# Refining a minibinder against a winged helix-turn-helix regulator

The surface covered by the binder centres on a strand at the target's C-terminal end, together with a neighbouring patch of largely nonpolar side chains and some acidic residues at the rim. The target is a winged helix-turn-helix transcriptional regulator from Crassaminicella thermophila, and the binder has 70 residues. All structures and binding effects described here are computed, and none is measured.

Target sequence: MNRTLSKRQQQILDYIRKEIDEKGYPPTVREICNSVGLSSSSTVHGHLENLEKNGYIRRDSTKPRCIEIVEKENNKHIIVQASKDNIALGILKGDHILFEKNVSPKKDDIIAVRSNDRISFRKYTRSAKNILGVVEGVFRRV

Starting binder: ERREIVTAGAITARYVRGRFIFYIKTRDRRELRRSARRLPRRFARAAGASDRRRVRRFRRLARIFLRSQQ

Folding the sequences together gives this model.
């Protein structure tokens, strides 16, 4: 339970997250009302305003399905921008490399390692020093 | 290892050897956000209902990236 969230606000946040994970799009306010047993949409709007104010969600339009979850556990993942090409790894300068911290690598994973206050990437074979995490995704502007 | 290619608007995503590669064709933040919102649905349909774990990873990665672009 978060210190800044009410029990009701936590229920709403959990429902929104569940629906996005399962359906691929956020619920409407009416659907939220029904799921948490509230008859008044004005009450749900108030909760959504608090969730937004406190940084748990974002709403950027008047569209019915506009709610986005702001993930609070982003310390599990880090994004860095590649400063140079590493063709053997399929990395190009300017790529945004996302890796998950504190994960044990497997053979042939791409790992992020710390070297002299810099982050570099290597293919994991059997051992490496200063492993920060395992690469999960590459974002490339083309 | 199976490769999957899914496109939504200005973003194409590939799944290769346990990692996702997202190719982004726009510098417009609104177009990027719109494309990224639609991409998980397209991926889920292509992956089928039985691959819900991979779909959840995909959604999580897309959300993390979008947040980093603010």
């Amino acid at each position: 339970m978060n210190r800044t969230l009410s029990k009701r606000q936590q229920q709403i946040l959990d429902y929104i997250r569940k629906e996005i994970d399962e359906k691929g799009y956020p619920p409407t306010v009416r659907e939220i009302c029904n799921s948490v047993g509230l008859s008044s949409s004005s009450t749900v709007h108030g909760h959504l305003e608090n969730l937004e104010k406190n940084g748990y969600i974002r709403r950027d339009s008047t569209k019915p399905r506009c709610i986005e979850i702001v993930e609070k556990e982003n310390n599990k993942h880090i994004i860095v921008q590649a400063s140079k090409d590493n063709i053997a790894l399929g990395i190009l300068k300017g790529d945004h490399i996302l890796f998950e911290k504190n994960v044990s690598p497997k053979k042939d994973d791409i790992i992020a390692v710390r070297s002299n206050d810099r982050i570099s990437f290597r293919k994991y074979t059997r051992s490496a020093k200063n492993i920060l995490g395992v690469v999960e995704g590459v974002f490339r502007r083309v | 290892e199976r490769r999957e290619i899914v496109t939504a608007g200005a973003i194409t995503a590939r799944y290769v050897r346990g990692r996702f590669i997202f190719y982004i064709k726009t510098r417009d933040r609104r177009e990027l956000r719109r494309s990224a919102r639609r991409l998980p649905r397209r991926f889920a349909r292509a992956a089928g209902a039985s691959d819900r774990r991979r779909v959840r990873r995909f959604r999580r990665l897309a959300r993390i990236f979008l947040r980093s672009q603010q």

The binder's third strand pairs with the target's terminal strand: binder F20, F22 and I24 form backbone hydrogen bonds with target E136, V138, R140 and V142. From the binder's second helix, L61, I64 and F65 rest against target H77, I79, H96, L98, E136 and F139, while arginines reach target D21 and E71.

Each candidate is made from, and compared with, the best design so far, called the parent. All substitutions are in the binder.

## Candidate 1

The substitution is L to A at position 61, in the second helix, and predicted binding is stronger. The leucine lay against target L98 and E136, whereas the alanine only grazes L98 and F139. Since less contact gives the better result, the leucine may have crowded the meeting of helix and target. This candidate becomes the parent.

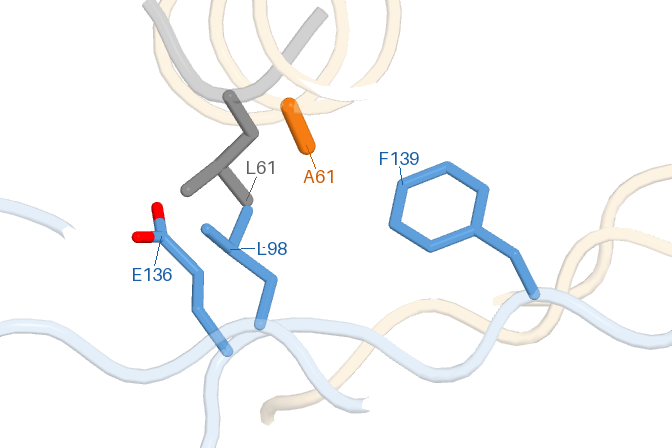
L to A at position 61, with the old side chain gray, the new one orange, and target L98, E136 and F139 blue. The close-ups each come from a single predicted structure, whose polar contacts are dashed; some don't hold up in repeat predictions, and the text doesn't count them.

## Candidate 2

Three substitutions come together: R to V at position 14, Y to D at 23 and F to Y at 65. Predicted binding is much weaker, and the binder cannot be placed reliably. In the parent, R14 in the second strand has no lasting target contact, Y23 lies against target R140 and V142, and F65 against H96 and F139. Losing one ring or adding a hydroxyl to the other could disturb that packing, but the effects cannot be separated.

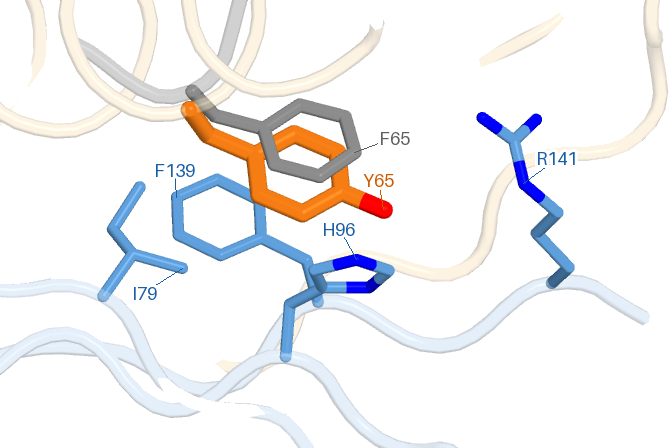
F to Y at position 65, with target I79, H96, F139 and R141.

## Candidate 3

With I to T at position 21, Y to L at 23 and P to V at 40, predicted affinity is essentially unchanged. In the pairing strand, T21 brushes target V138 as the isoleucine did, and L23 takes over the tyrosine's contacts with R140 and V142. Position 40, in the first helix, makes no stable contact either way. The parent stays.

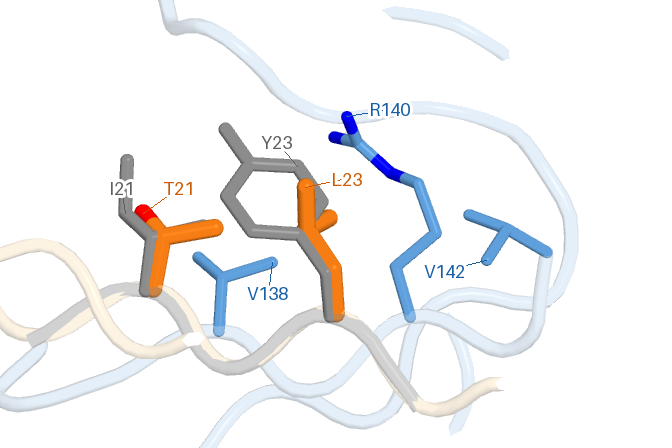
Y to L at position 23 and I to T at 21, with target V138, R140 and V142.

## Candidate 4

I to W at position 24, at the end of the pairing strand, is predicted to be severely damaging. The isoleucine sits against target F139 and R141 while its backbone bonds to R140 and V142. With tryptophan, no dependable binding arrangement emerges, perhaps because the large ring cannot fit while the strands stay paired.

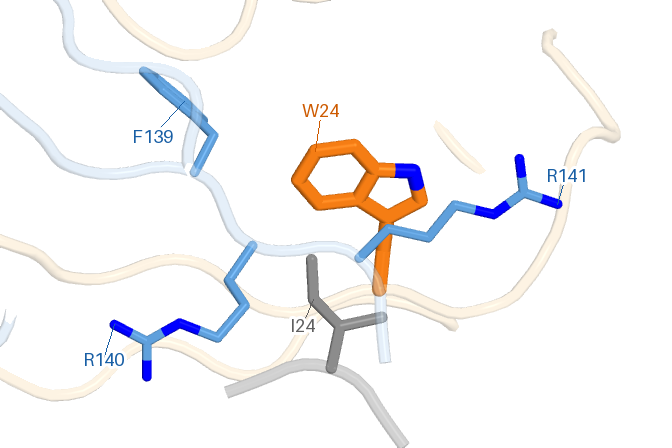
I to W at position 24, with target F139, R140 and R141.

## Candidate 5

Y to L at position 23, now alone, is predicted to be tolerated, with no clear gain. Leucine keeps the contacts with target R140 and V142, so an aromatic ring seems unnecessary. Elsewhere, binder R52 gains a salt bridge with target E22, while binder R56 comes near the similarly charged target R17. The parent is retained.

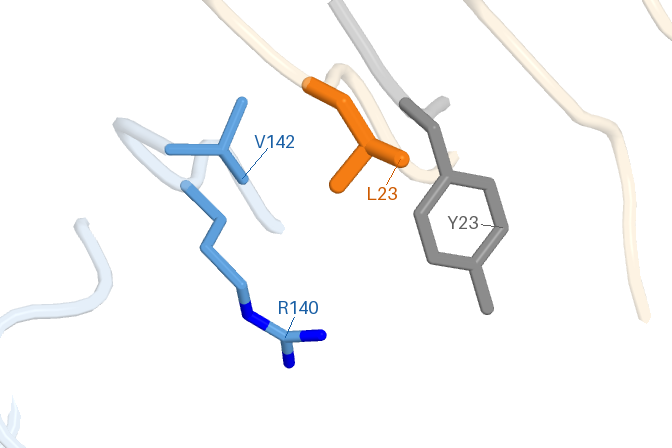
Y to L at position 23, with target R140 and V142.

## Candidate 6

Glutamine enters at three sites: F to Q at position 22, R to Q at 59 and A to Q at 61. The candidate comes out far behind in the prediction, with its placement uncertain. The parent's F22 leans on target F139 from the middle of the pairing strand, A61 lies close to L98 and F139, and R59 in the second helix has no persistent contact. A polar amide may suit neither of the first two sites, though no substitution is isolated.

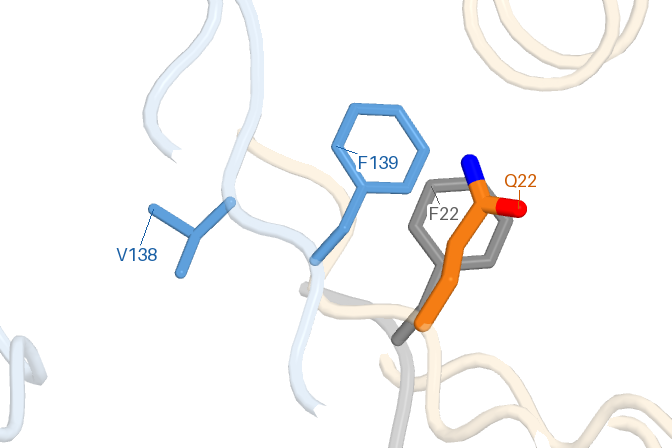
F to Q at position 22, with target V138 and F139.

## Candidate 7

R to N at position 19 and F to L at 65 make a much poorer predicted binder, with no trustworthy model of the complex. At the start of the pairing strand, the parent's R19 hydrogen bonds to the backbone of target D108 and lies along I110 and E136. Asparagine probably lacks that reach, and leucine offers target H96 and F139 less surface than phenylalanine. Either loss could be responsible.

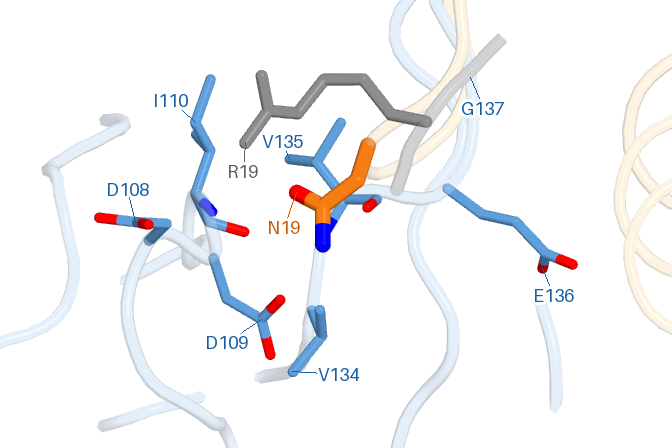
R to N at position 19, with target residues including D108, I110 and E136.

## Candidate 8

After T to I at position 26, in the loop following the pairing strand, predicted affinity decreases sharply and the binder's placement becomes doubtful. The parent's T26 hydrogen bonds to target R141 through its backbone, which isoleucine could also do, so the contacts do not explain the result. The threonine may help shape the loop.

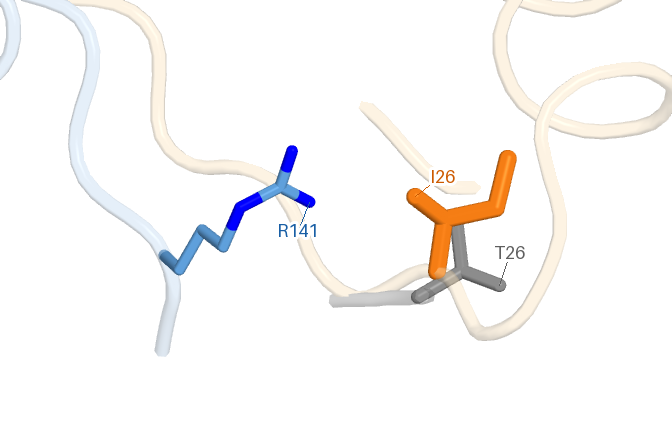
T to I at position 26, with target R141.

## Candidate 9

The second helix receives R to H at position 57, R to K at 59 and F to E at 65. Predicted binding is far weaker, and no convincing complex forms. The parent's R57 makes a salt bridge with target E136, which the shorter, usually neutral histidine is unlikely to keep. Glutamate at 65 would bring charge to the site beside target H96 and F139. Both are plausible causes, while R59 has no stable contact to lose.

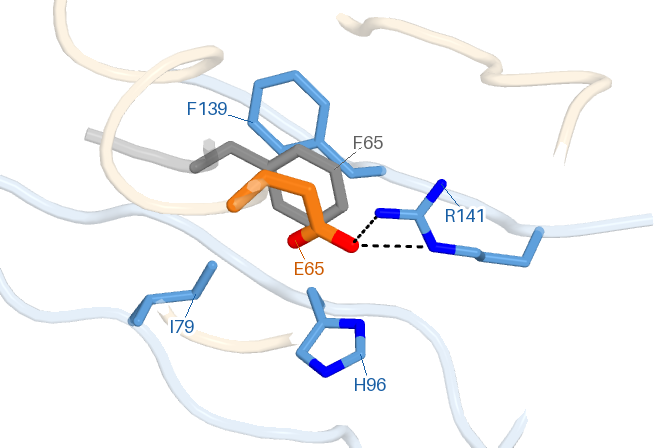
F to E at position 65, with target I79, H96, F139 and R141.

## Candidate 10

F to M at position 22 gives a poorer predicted binder. Methionine preserves the backbone bonds to target V138 and R140 and still touches F139. Around it, binder F20 gains contact with target E136, G137 and F139, while binder I64 loses target I79. These shifts suggest that a flexible chain supports the local packing less well than a flat ring.

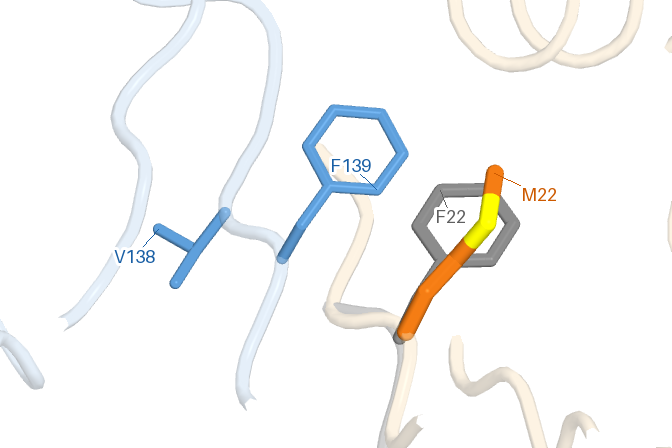
F to M at position 22, with target V138 and F139.

## Candidate 11

The substitution F to L at position 22 is predicted to be highly damaging. The parent's strand pairing and contact with target F139 can no longer be modelled with confidence. Leucine and methionine are both hydrophobic, so that property alone seems insufficient here. The ring's shape probably matters, and branched leucine may imitate it less well than methionine.

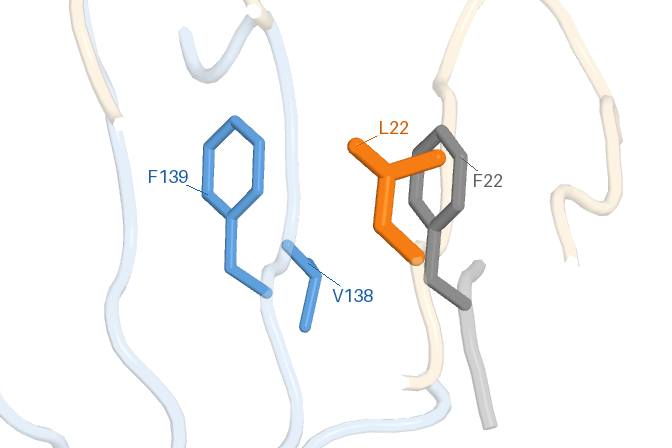
F to L at position 22, with target V138 and F139.

## Candidate 12

Combining F to L at position 20, I to K at 64 and R to L at 67 leaves the candidate far behind in the prediction, without a credible placement. The parent's F20 pairs through its backbone with target E136 and V138, I64 sits against H77 and I79, and R67 near the helix end has no regular contact. A charged lysine on that largely nonpolar patch is a likely liability, but the other substitutions may contribute.

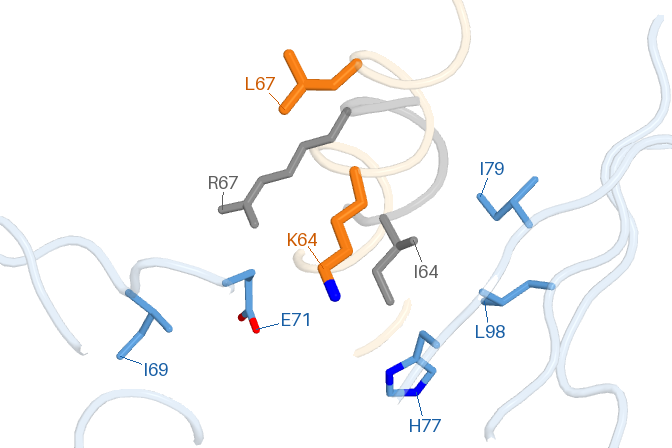
I to K at position 64 and R to L at 67, with target I69, E71, H77, I79 and L98.

## Candidate 13

Predicted affinity decreases with R to N at position 56, in the second helix. Arginine reaches target D21, whereas asparagine keeps no lasting contact. A long, positive side chain appears to suit this acidic rim.

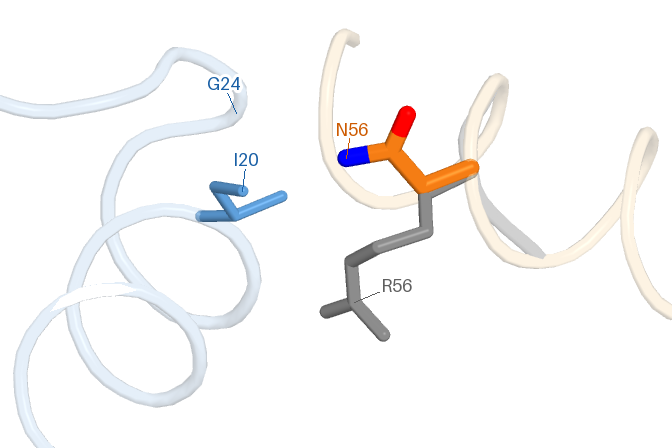
R to N at position 56, with target I20 and G24.

## Candidate 14

I to Y at position 21 and K to R at 25 are together predicted to be advantageous. The isoleucine only skimmed target V138. Tyrosine lies against V138 and G90 and hydrogen bonds to the backbone of L89. In the loop, R25 touches target V142 as the lysine did, and binder R19 shifts from target E136 to V135. The new contacts point to the tyrosine, although it is not tested alone. Both substitutions pass into the new parent.

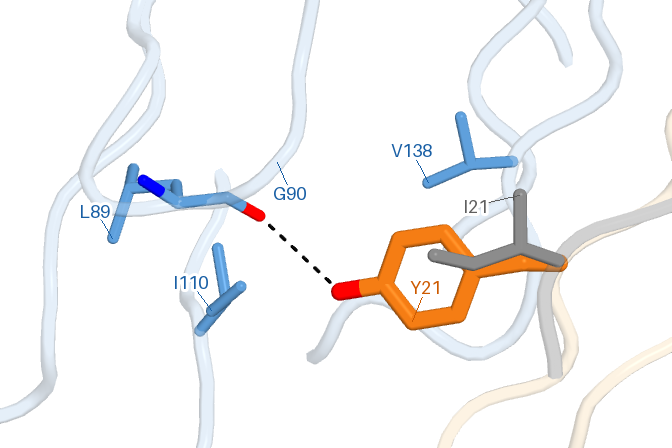
I to Y at position 21, with target L89, G90, I110 and V138.

## Candidate 15

Y to I at position 21 and A to L at 61 restore two starting residues, and predicted binding is much weaker. Isoleucine keeps target V138 but loses L89 and G90. Leucine again meets target L98 and E136, while binder R19, R60 and F65 lose contact with target V135, H77 and I79, respectively. This fits the idea of crowding at 61, and R25 is evidently not enough to offset the two reversions.

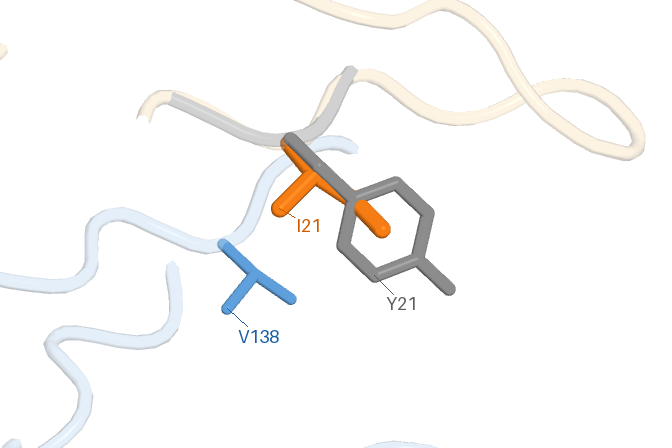
Y to I at position 21, with target V138.

## Candidate 16

This candidate carries Y to L at position 23, R to P at 27 and A to L at 46, and it comes out behind in the prediction. L23 keeps target R140 but loses V142. Position 27, in the loop, still just reaches R141, and position 46, in the first helix, has no stable contact. Since L23 was tolerated earlier, the proline or L46 may strain the binder's own structure, but the contacts do not settle this.

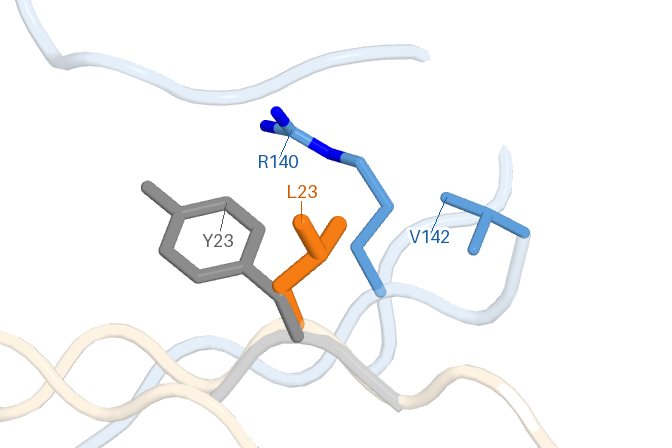
Y to L at position 23, with target R140 and V142.

## Candidate 17

Y to L at position 23 is joined by L to A at 39 and A to L at 62, and predicted affinity increases. L23 again keeps only target R140. Position 39, in the first helix, stays clear of the target, and position 62, in the second, grazes F139 before and after. Elsewhere, binder I24 gains contact with target R140, R52 hydrogen bonds to the backbone of target E22, and R19 moves from target V135 back to E136. Repacking within the binder may improve its fit, though no single substitution can be credited. All three are carried forward.

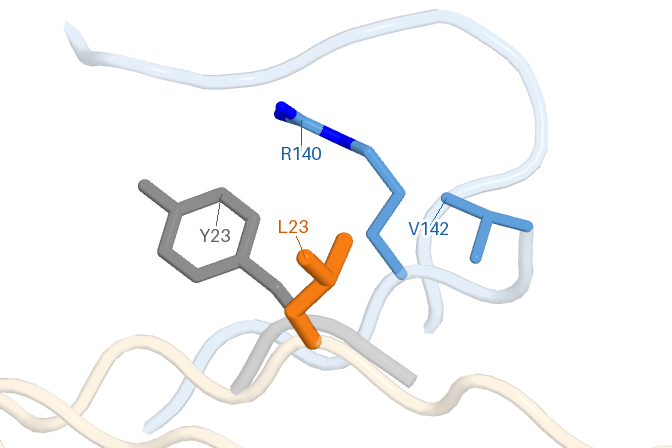
Y to L at position 23, with target R140 and V142.

## Candidate 18

F to E at position 22 with F to M at 65 yields a far poorer predicted binder, whose placement is unreliable. In the parent, both rings touch target F139, and F65 also meets I79 and H96. A charge at 22 may be enough to explain the loss, given that even nonpolar replacements there fare badly, so the effect of M65 remains unknown.

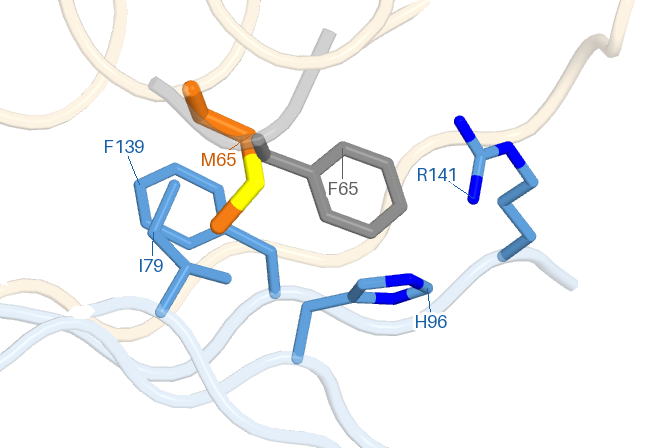
F to M at position 65, with target I79, H96, F139 and R141.

## Candidate 19

R to Q at position 63, in the second helix, leaves predicted binding about the same. Glutamine keeps the contact with target E71 and adds hydrogen bonds to the backbones of I69 and E71. Binder R59 gains salt bridges with target D21 and E71, but R52 loses its bond to target E22 and R60 its salt bridge with target E136. The gains and losses may cancel, and the parent stays.

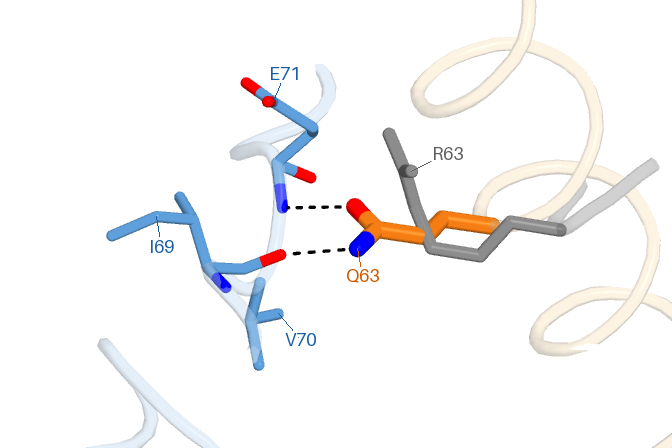
R to Q at position 63, with target I69, V70 and E71.

## The resulting design

Candidate 17 is the best design overall. It differs from the start by Y21, L23, R25, A39, A61 and L62. Its predicted binding is much stronger than the starting binder's, and its interface is modelled with confidence.

Final binder: ERREIVTAGAITARYVRGRFYFLIRTRDRRELRRSARRAPRRFARAAGASDRRRVRRFRRALRIFLRSQQ

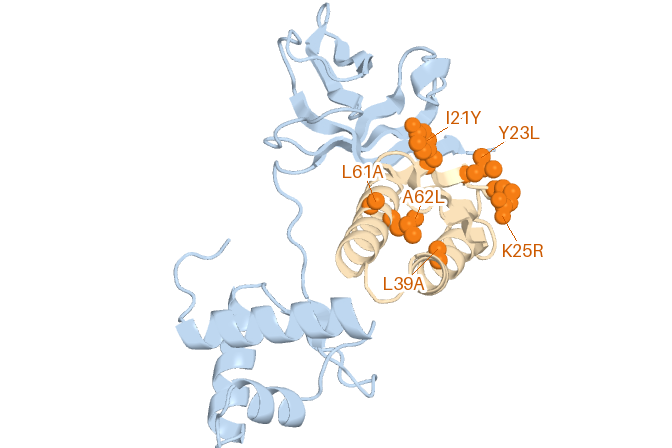
The whole final complex, with the target pale blue, the binder pale orange and side chains that differ from the start as orange spheres.

## What this target wants from a binder

The predictions favor a strand that pairs with target E136 to V142 through binder positions 20, 22 and 24. They prefer phenylalanine at 22, against target F139, over methionine or leucine, and isoleucine at 24 over bulky tryptophan. Threonine at 26 is preferred to isoleucine. Tyrosine at 21, reaching target L89 and G90, appears useful, while 23 accepts tyrosine or leucine.

On the second helix, the predictions favor small alanine over leucine at 61 and a long, positive arginine at 56, facing target D21. Position 63 accepts arginine or glutamine. R19, I64 and F65 also look worth keeping, with the last two covering the patch around target H77, I79, H96, L98 and F139, although all three are replaced only alongside other substitutions.

The changes to avoid, as far as the predictions show, are added bulk at 24 or 61, loss of the ring at 22, a short, neutral side chain at 56 and, less certainly, charged groups on the nonpolar patch.